# A minibinder for a helical face of Paenibacillus GTP pyrophosphokinase

This site on the GTP pyrophosphokinase from Paenibacillus posed a problem of mixed chemistry. Leucine, isoleucine and phenylalanine lay among charged side chains and exposed loop backbone, so a binder had to cover nonpolar surface while leaving polar groups with partners or access to water. All structures and binding effects described here were computed, and none was measured.

Target sequence: MATLEKAIKIAVLMHEGQTDKSGRPYILHPLRLMHKATISEDQRIVAVLHDIVENTSYTLNDLKFDGFSDDIISAIDHLTKRENEAYEDYIDRLGQNELAKQVKFLEINDNLRGSSLNSVIDLNSNHIQEYRMAAQRLLG

Starting binder sequence: MRRLSASQLRRILDRQARKNPDSPAAREYLRRPTSRASLVRVVIDFLEEDGDFDVEAFAEAARE

The 64-residue binder met the target mainly through helices 3 and 4 and the loop between them. Each mutant carried one substitution and was compared with the parent sequence, meaning the best design up to that point.

## The N-terminus and the end of helix 3

R2K, in the binder's N-terminal loop, left predicted binding about the same. Neither arginine nor lysine held a steady contact with the target, and the positive charge was preserved. The parent sequence kept R2.

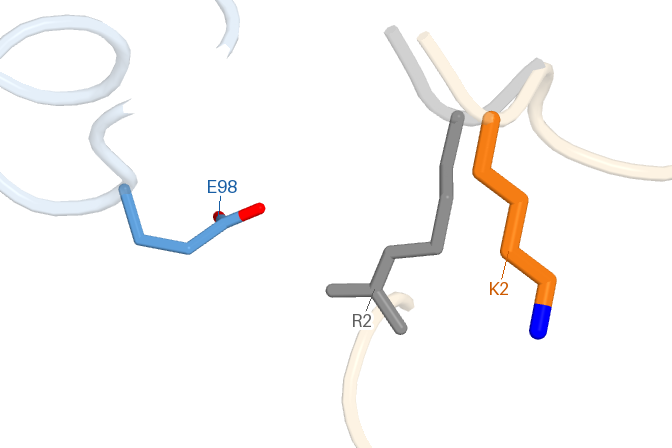
Binder substitution R2K with target E98, showing the old side chain in gray, the new one in orange and the target in blue. Dashes in these pictures mark polar contacts in a single prediction; the text follows the consensus of the predictions, so the two can differ.

E48N, at the end of binder helix 3, brought a large predicted loss and was discarded. The glutamate had rested against target L112 and formed a salt bridge with target R132, while its backbone hydrogen-bonded to that of target G114. The mutant could not be placed reliably on the target, so it was unclear whether charge, packing or backbone shape mattered most.

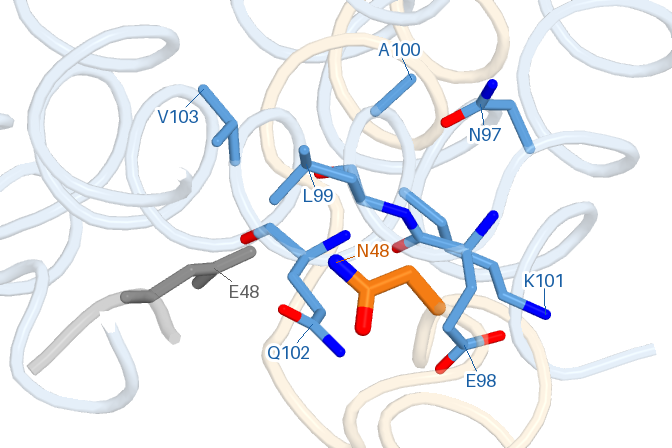
Binder substitution E48N overlaid on the parent's pose, with target residues N97 to V103.

## Helix 4 and the nearby N-terminal loop

With F58Y in binder helix 4, predicted binding was much stronger. Phenylalanine had lain against target K101 and F105. Tyrosine kept that packing, extended it to target Q102 and hydrogen-bonded to K101, suggesting that a ring with a polar tip suited this partly polar patch. Binder M1 and A59 also gained contacts with target R137 and Q102, respectively. This mutant became the parent sequence.

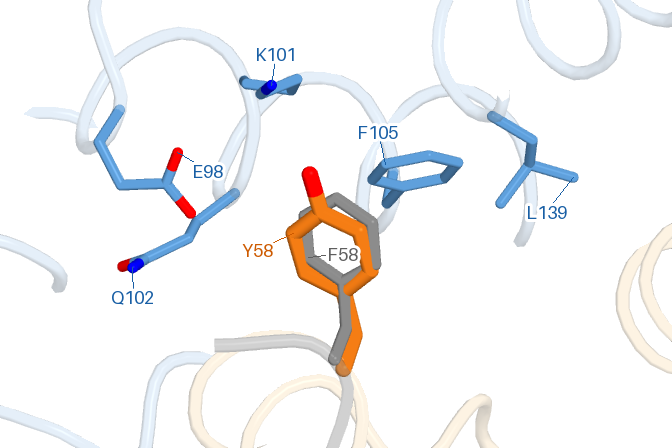
Binder substitution F58Y with target E98, K101, Q102 and F105.

L4R, in the binder's N-terminal loop, made no appreciable difference to the prediction and was not kept. The leucine's backbone hydrogen bond to target L139 gave way to a salt bridge with target E98. However, the arginine also sat near the positive charge of target K101, which lost its hydrogen bond to binder Y58. These effects may have cancelled out.

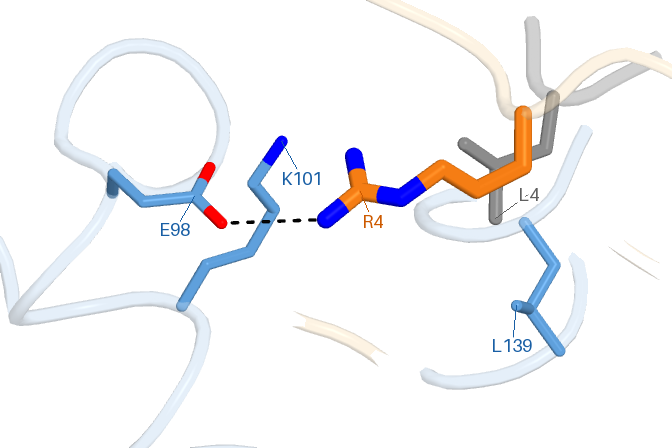
Binder substitution L4R with target E98, K101 and L139.

## Helices 3 and 4 and their connecting loop

E48L was predicted to be roughly neutral, so the parent sequence stood. Leucine still touched target L112 and R132 but lacked the glutamate's salt bridge and its backbone hydrogen bonds to target G114 and S115. Binder D45 paired with R132 instead. A negative charge at binder position 48 therefore appeared dispensable.

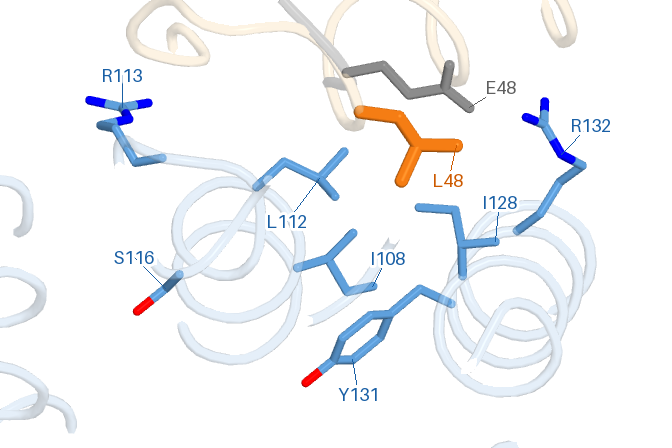
Binder substitution E48L with target I108, L112, S116 and R132.

F53V, in the binder's connecting loop, made the modelled interface deteriorate sharply and was rejected. Valine still reached target F105 and kept the backbone hydrogen bond to target N109, but lost the ring's packing against N109. Nearby, binder D50 lost its hydrogen bond to target G114, and binder D52 no longer leaned on target K36. The ring may have helped position the whole loop.

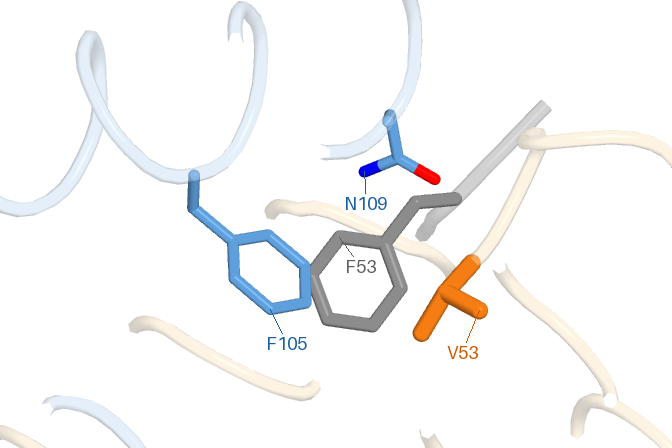
Binder substitution F53V with target F105 and N109.

Y58W was expected to hurt binding greatly, and tyrosine stayed. Tryptophan remained against target K101 and F105 but gave up the hydrogen bond to K101 and the contact with target Q102, both of which had arrived with tyrosine. The larger indole apparently could not present a polar group where the hydroxyl had been.

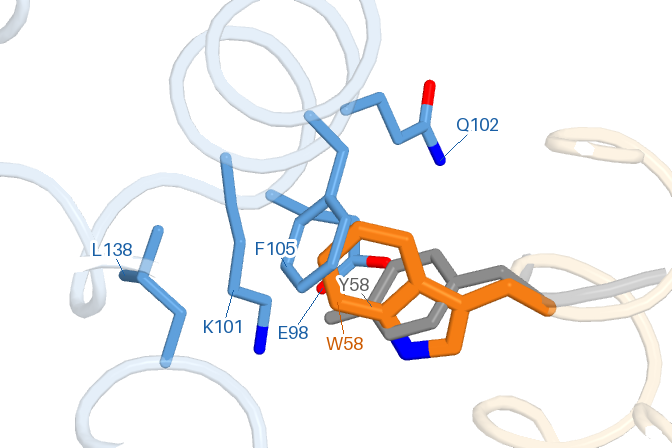
Binder substitution Y58W with target E98, K101, Q102 and F105.

After I44N, in binder helix 3, predicted binding was much weaker. Isoleucine had packed against target Q136, and asparagine touched both Q136 and target R132, so the local contacts alone did not explain the loss. A polar amide may have been a poor replacement for hydrocarbon on this helix face, where binder L47 also lost contact with target F105. I44 was retained.

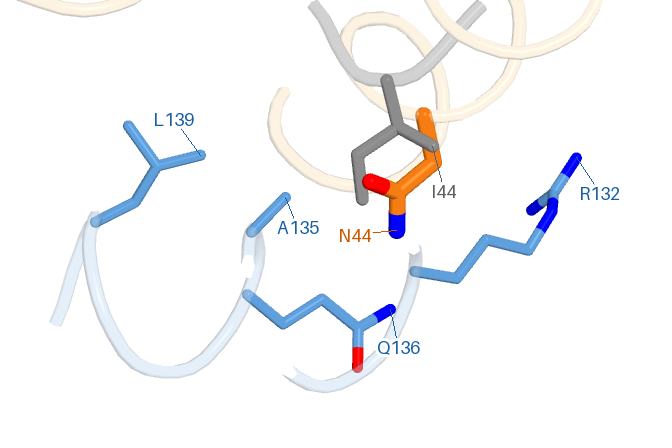
Binder substitution I44N with target R132, A135, Q136 and L139.

E48D produced a large predicted loss and was dropped. No dependable bound arrangement emerged to compare with the glutamate's contacts around target L112 and R132. Aspartate kept the charge yet fared like asparagine, whereas leucine had been tolerated. Both short polar residues form helices less readily than glutamate or leucine, so they may have unsettled the end of helix 3.

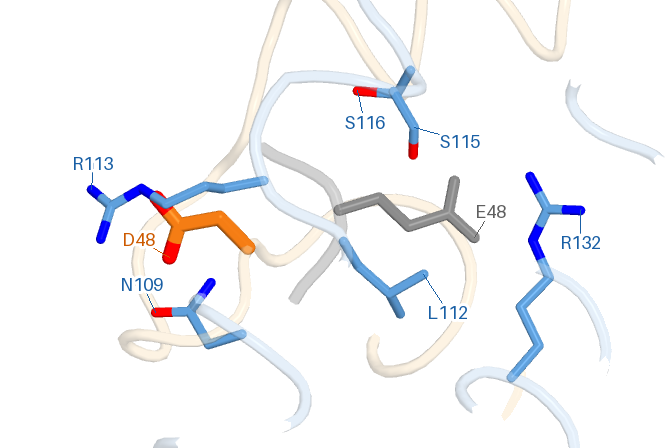
Binder substitution E48D overlaid on the parent's pose, with target L112, R113, S115 and R132.

With F53A, the modelled interface deteriorated severely, and the parent sequence was unchanged. Alanine removed the ring that had covered target F105 and N109, and the binder's placement became uncertain. Together with the valine mutant, this suggested that a small nonpolar side chain could not fill the space.

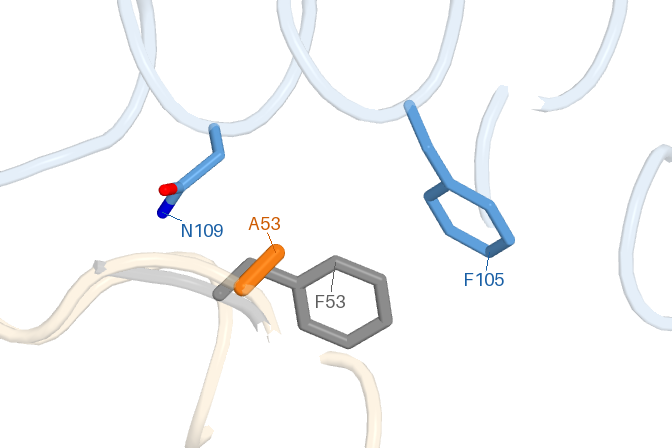
Binder substitution F53A with target F105 and N109.

## The target's C-terminus

R36D, in binder helix 3, weakened predicted binding and was not adopted. Arginine had hydrogen-bonded to the backbone of target L139 and G140, whereas aspartate found no lasting partner. The likely reason was that a short, negative side chain could neither span the gap nor donate hydrogen bonds to backbone oxygens.

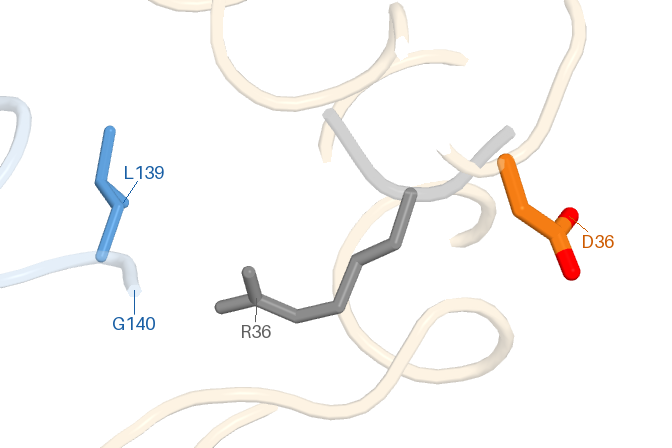
Binder substitution R36D with target L139 and G140.

For R3Q, in the binder's N-terminal loop, predicted binding held steady. Glutamine lay against target G140 as arginine had, so this contact did not seem to need a charge. Binder R36 gained packing against G140, while binder D50 lost its hydrogen bond to target G114. The parent sequence kept R3.

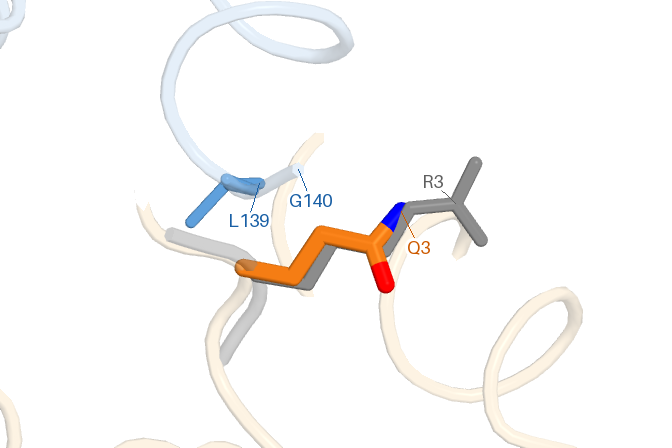
Binder substitution R3Q with target L139 and G140.

## The surface around target F105 and L112

E48A gave a predicted gain and entered the parent sequence. Alanine preserved the contact with target L112 and the backbone hydrogen bond to target G114. Binder D45 took over the salt bridge to target R132, and binder I44 settled against target R132 and A135. The D45 pairing had also appeared with leucine, so it was unlikely to explain the gain alone. Alanine may have combined a stable helix end with enough room for the backbones to meet.

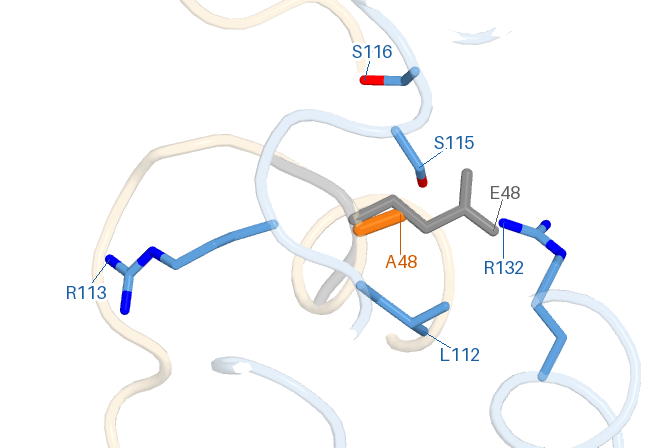
Binder substitution E48A with target L112, R113, S115, S116 and R132.

L47M, one residue earlier in helix 3, was expected to help and was carried forward. Leucine had packed against target F105, I108 and N109, while methionine retained only the F105 contact and the backbone hydrogen bond to N109. Binder Y58 newly touched target E98. The contacts did not readily explain the gain, though a flexible, unbranched chain may have fitted with less strain.

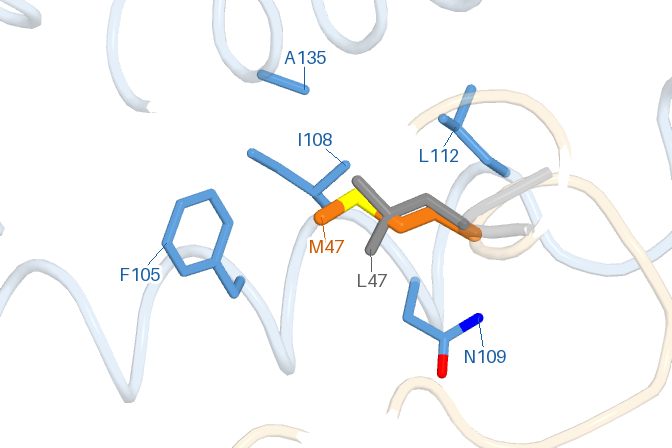
Binder substitution L47M with target F105, I108, N109 and L112.

M47I left predicted binding far weaker, so methionine remained. Isoleucine only grazed target F105, I108, L112 and A135, and the backbone hydrogen bond to target N109 was gone. Binder A48 also lost its contact with target L112. Unlike leucine and methionine, isoleucine branches next to the backbone, which may have kept the helix from seating closely.

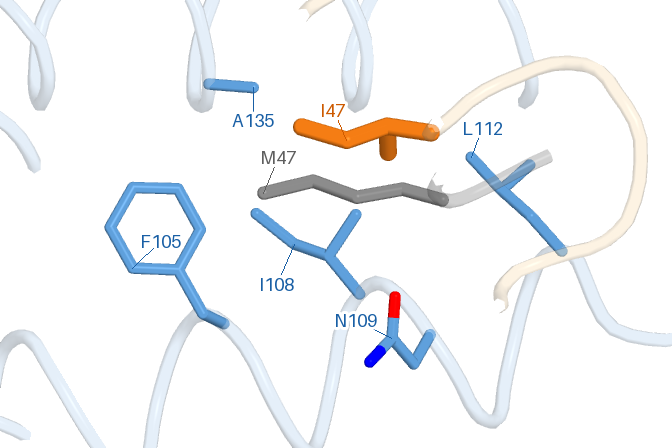
Binder substitution M47I with target F105, I108, N109, L112 and A135.

V55I, in binder helix 4, yielded neither a clear predicted gain nor a loss and was set aside. Isoleucine kept valine's contacts with target Q102 and L106 and also reached target I39. Binder E56 exchanged its I39 contact for a hydrogen bond to target T38, and binder Y58 lost its hydrogen bond to target K101. The extra carbon seemed mainly to redistribute contacts.

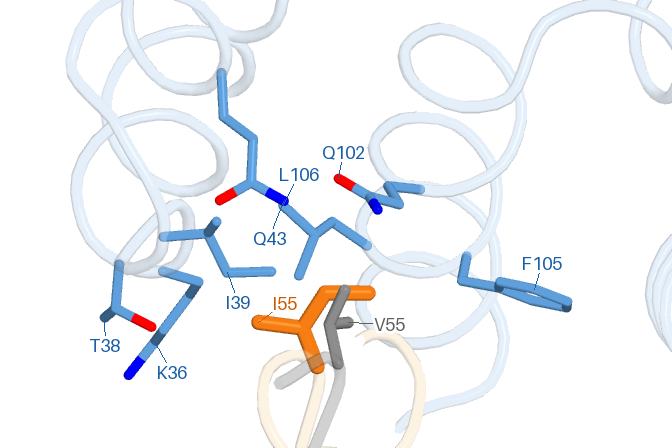
Binder substitution V55I with target T38, I39, Q102 and L106.

## The polar edge at target R132

With D45N in binder helix 3, predicted binding was essentially unchanged. The salt bridge to target R132 became a hydrogen bond from the neutral amide, suggesting that a full charge was unnecessary here. The parent sequence retained aspartate.

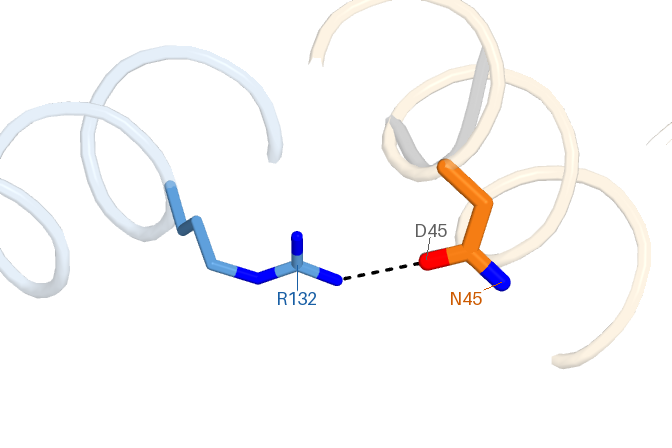
Binder substitution D45N with target R132.

D45E left the modelled interface on a par with that of the parent sequence and was not kept. The longer acid formed the same salt bridge to target R132, whose flexible side chain could presumably accommodate either length.

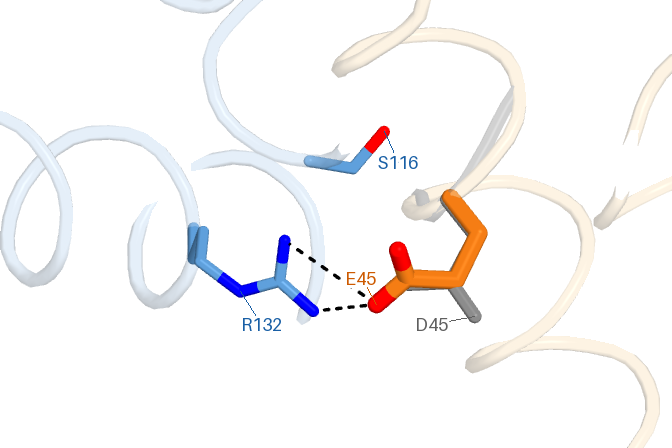
Binder substitution D45E with target S116 and R132.

R41E, a turn earlier in helix 3, had little predicted effect and was not carried forward. Arginine had made no persistent target contact, whereas glutamate formed a salt bridge with target R132 and a hydrogen bond with target Q136. Binder A48 meanwhile lost its packing against target L112. That loss, or the cost of taking water away from polar groups, may have offset the new interactions.

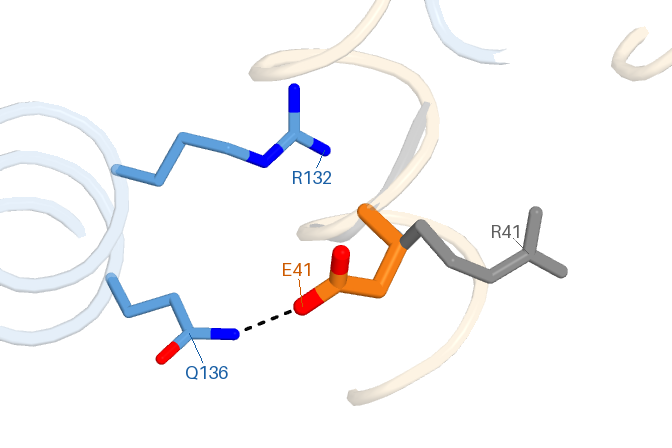
Binder substitution R41E with target R132 and Q136.

## The whole interface

The best design carried F58Y, E48A and L47M. Its predicted binding was much stronger than that of the starting design, and its interface was modelled with confidence.

Final binder sequence: MRRLSASQLRRILDRQARKNPDSPAAREYLRRPTSRASLVRVVIDFMAEDGDFDVEAYAEAARE

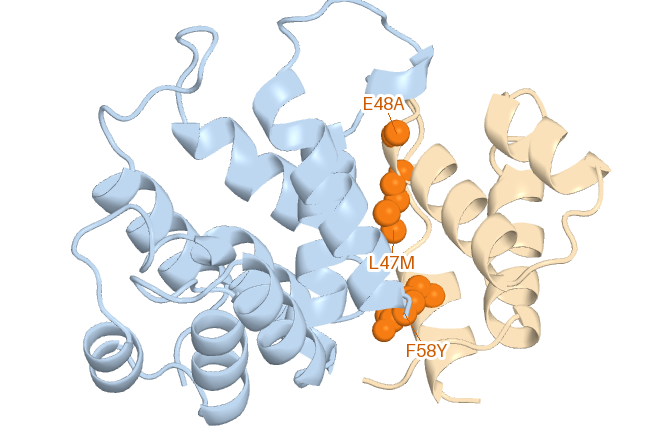
The final complex, with the target in pale blue, the binder in pale orange and the side chains that differ from the start as orange spheres.

The predictions favored a binder that surrounded target F105 with well-fitted, largely nonpolar side chains. These were methionine at binder position 47, phenylalanine at 53 and tyrosine at 58, the last also hydrogen-bonding to target E98 and K101 in the final model. Along binder helix 3, they favored isoleucine at 44, arginine at 36 to reach the target's C-terminal backbone, and small, helix-forming alanine at 48 beside target L112. Binder positions 2, 3, 4, 41, 45 and 55 tolerated the substitutions tried, and new salt bridges from 4 or 41 brought no predicted benefit.

The models argued against shrinking the binder's ring at 53 to valine or alanine, enlarging 58 to tryptophan, or branching 47 next to the backbone. They also disfavored short polar residues on the contact face of helix 3, specifically aspartate at 36, asparagine at 44 and either one at 48.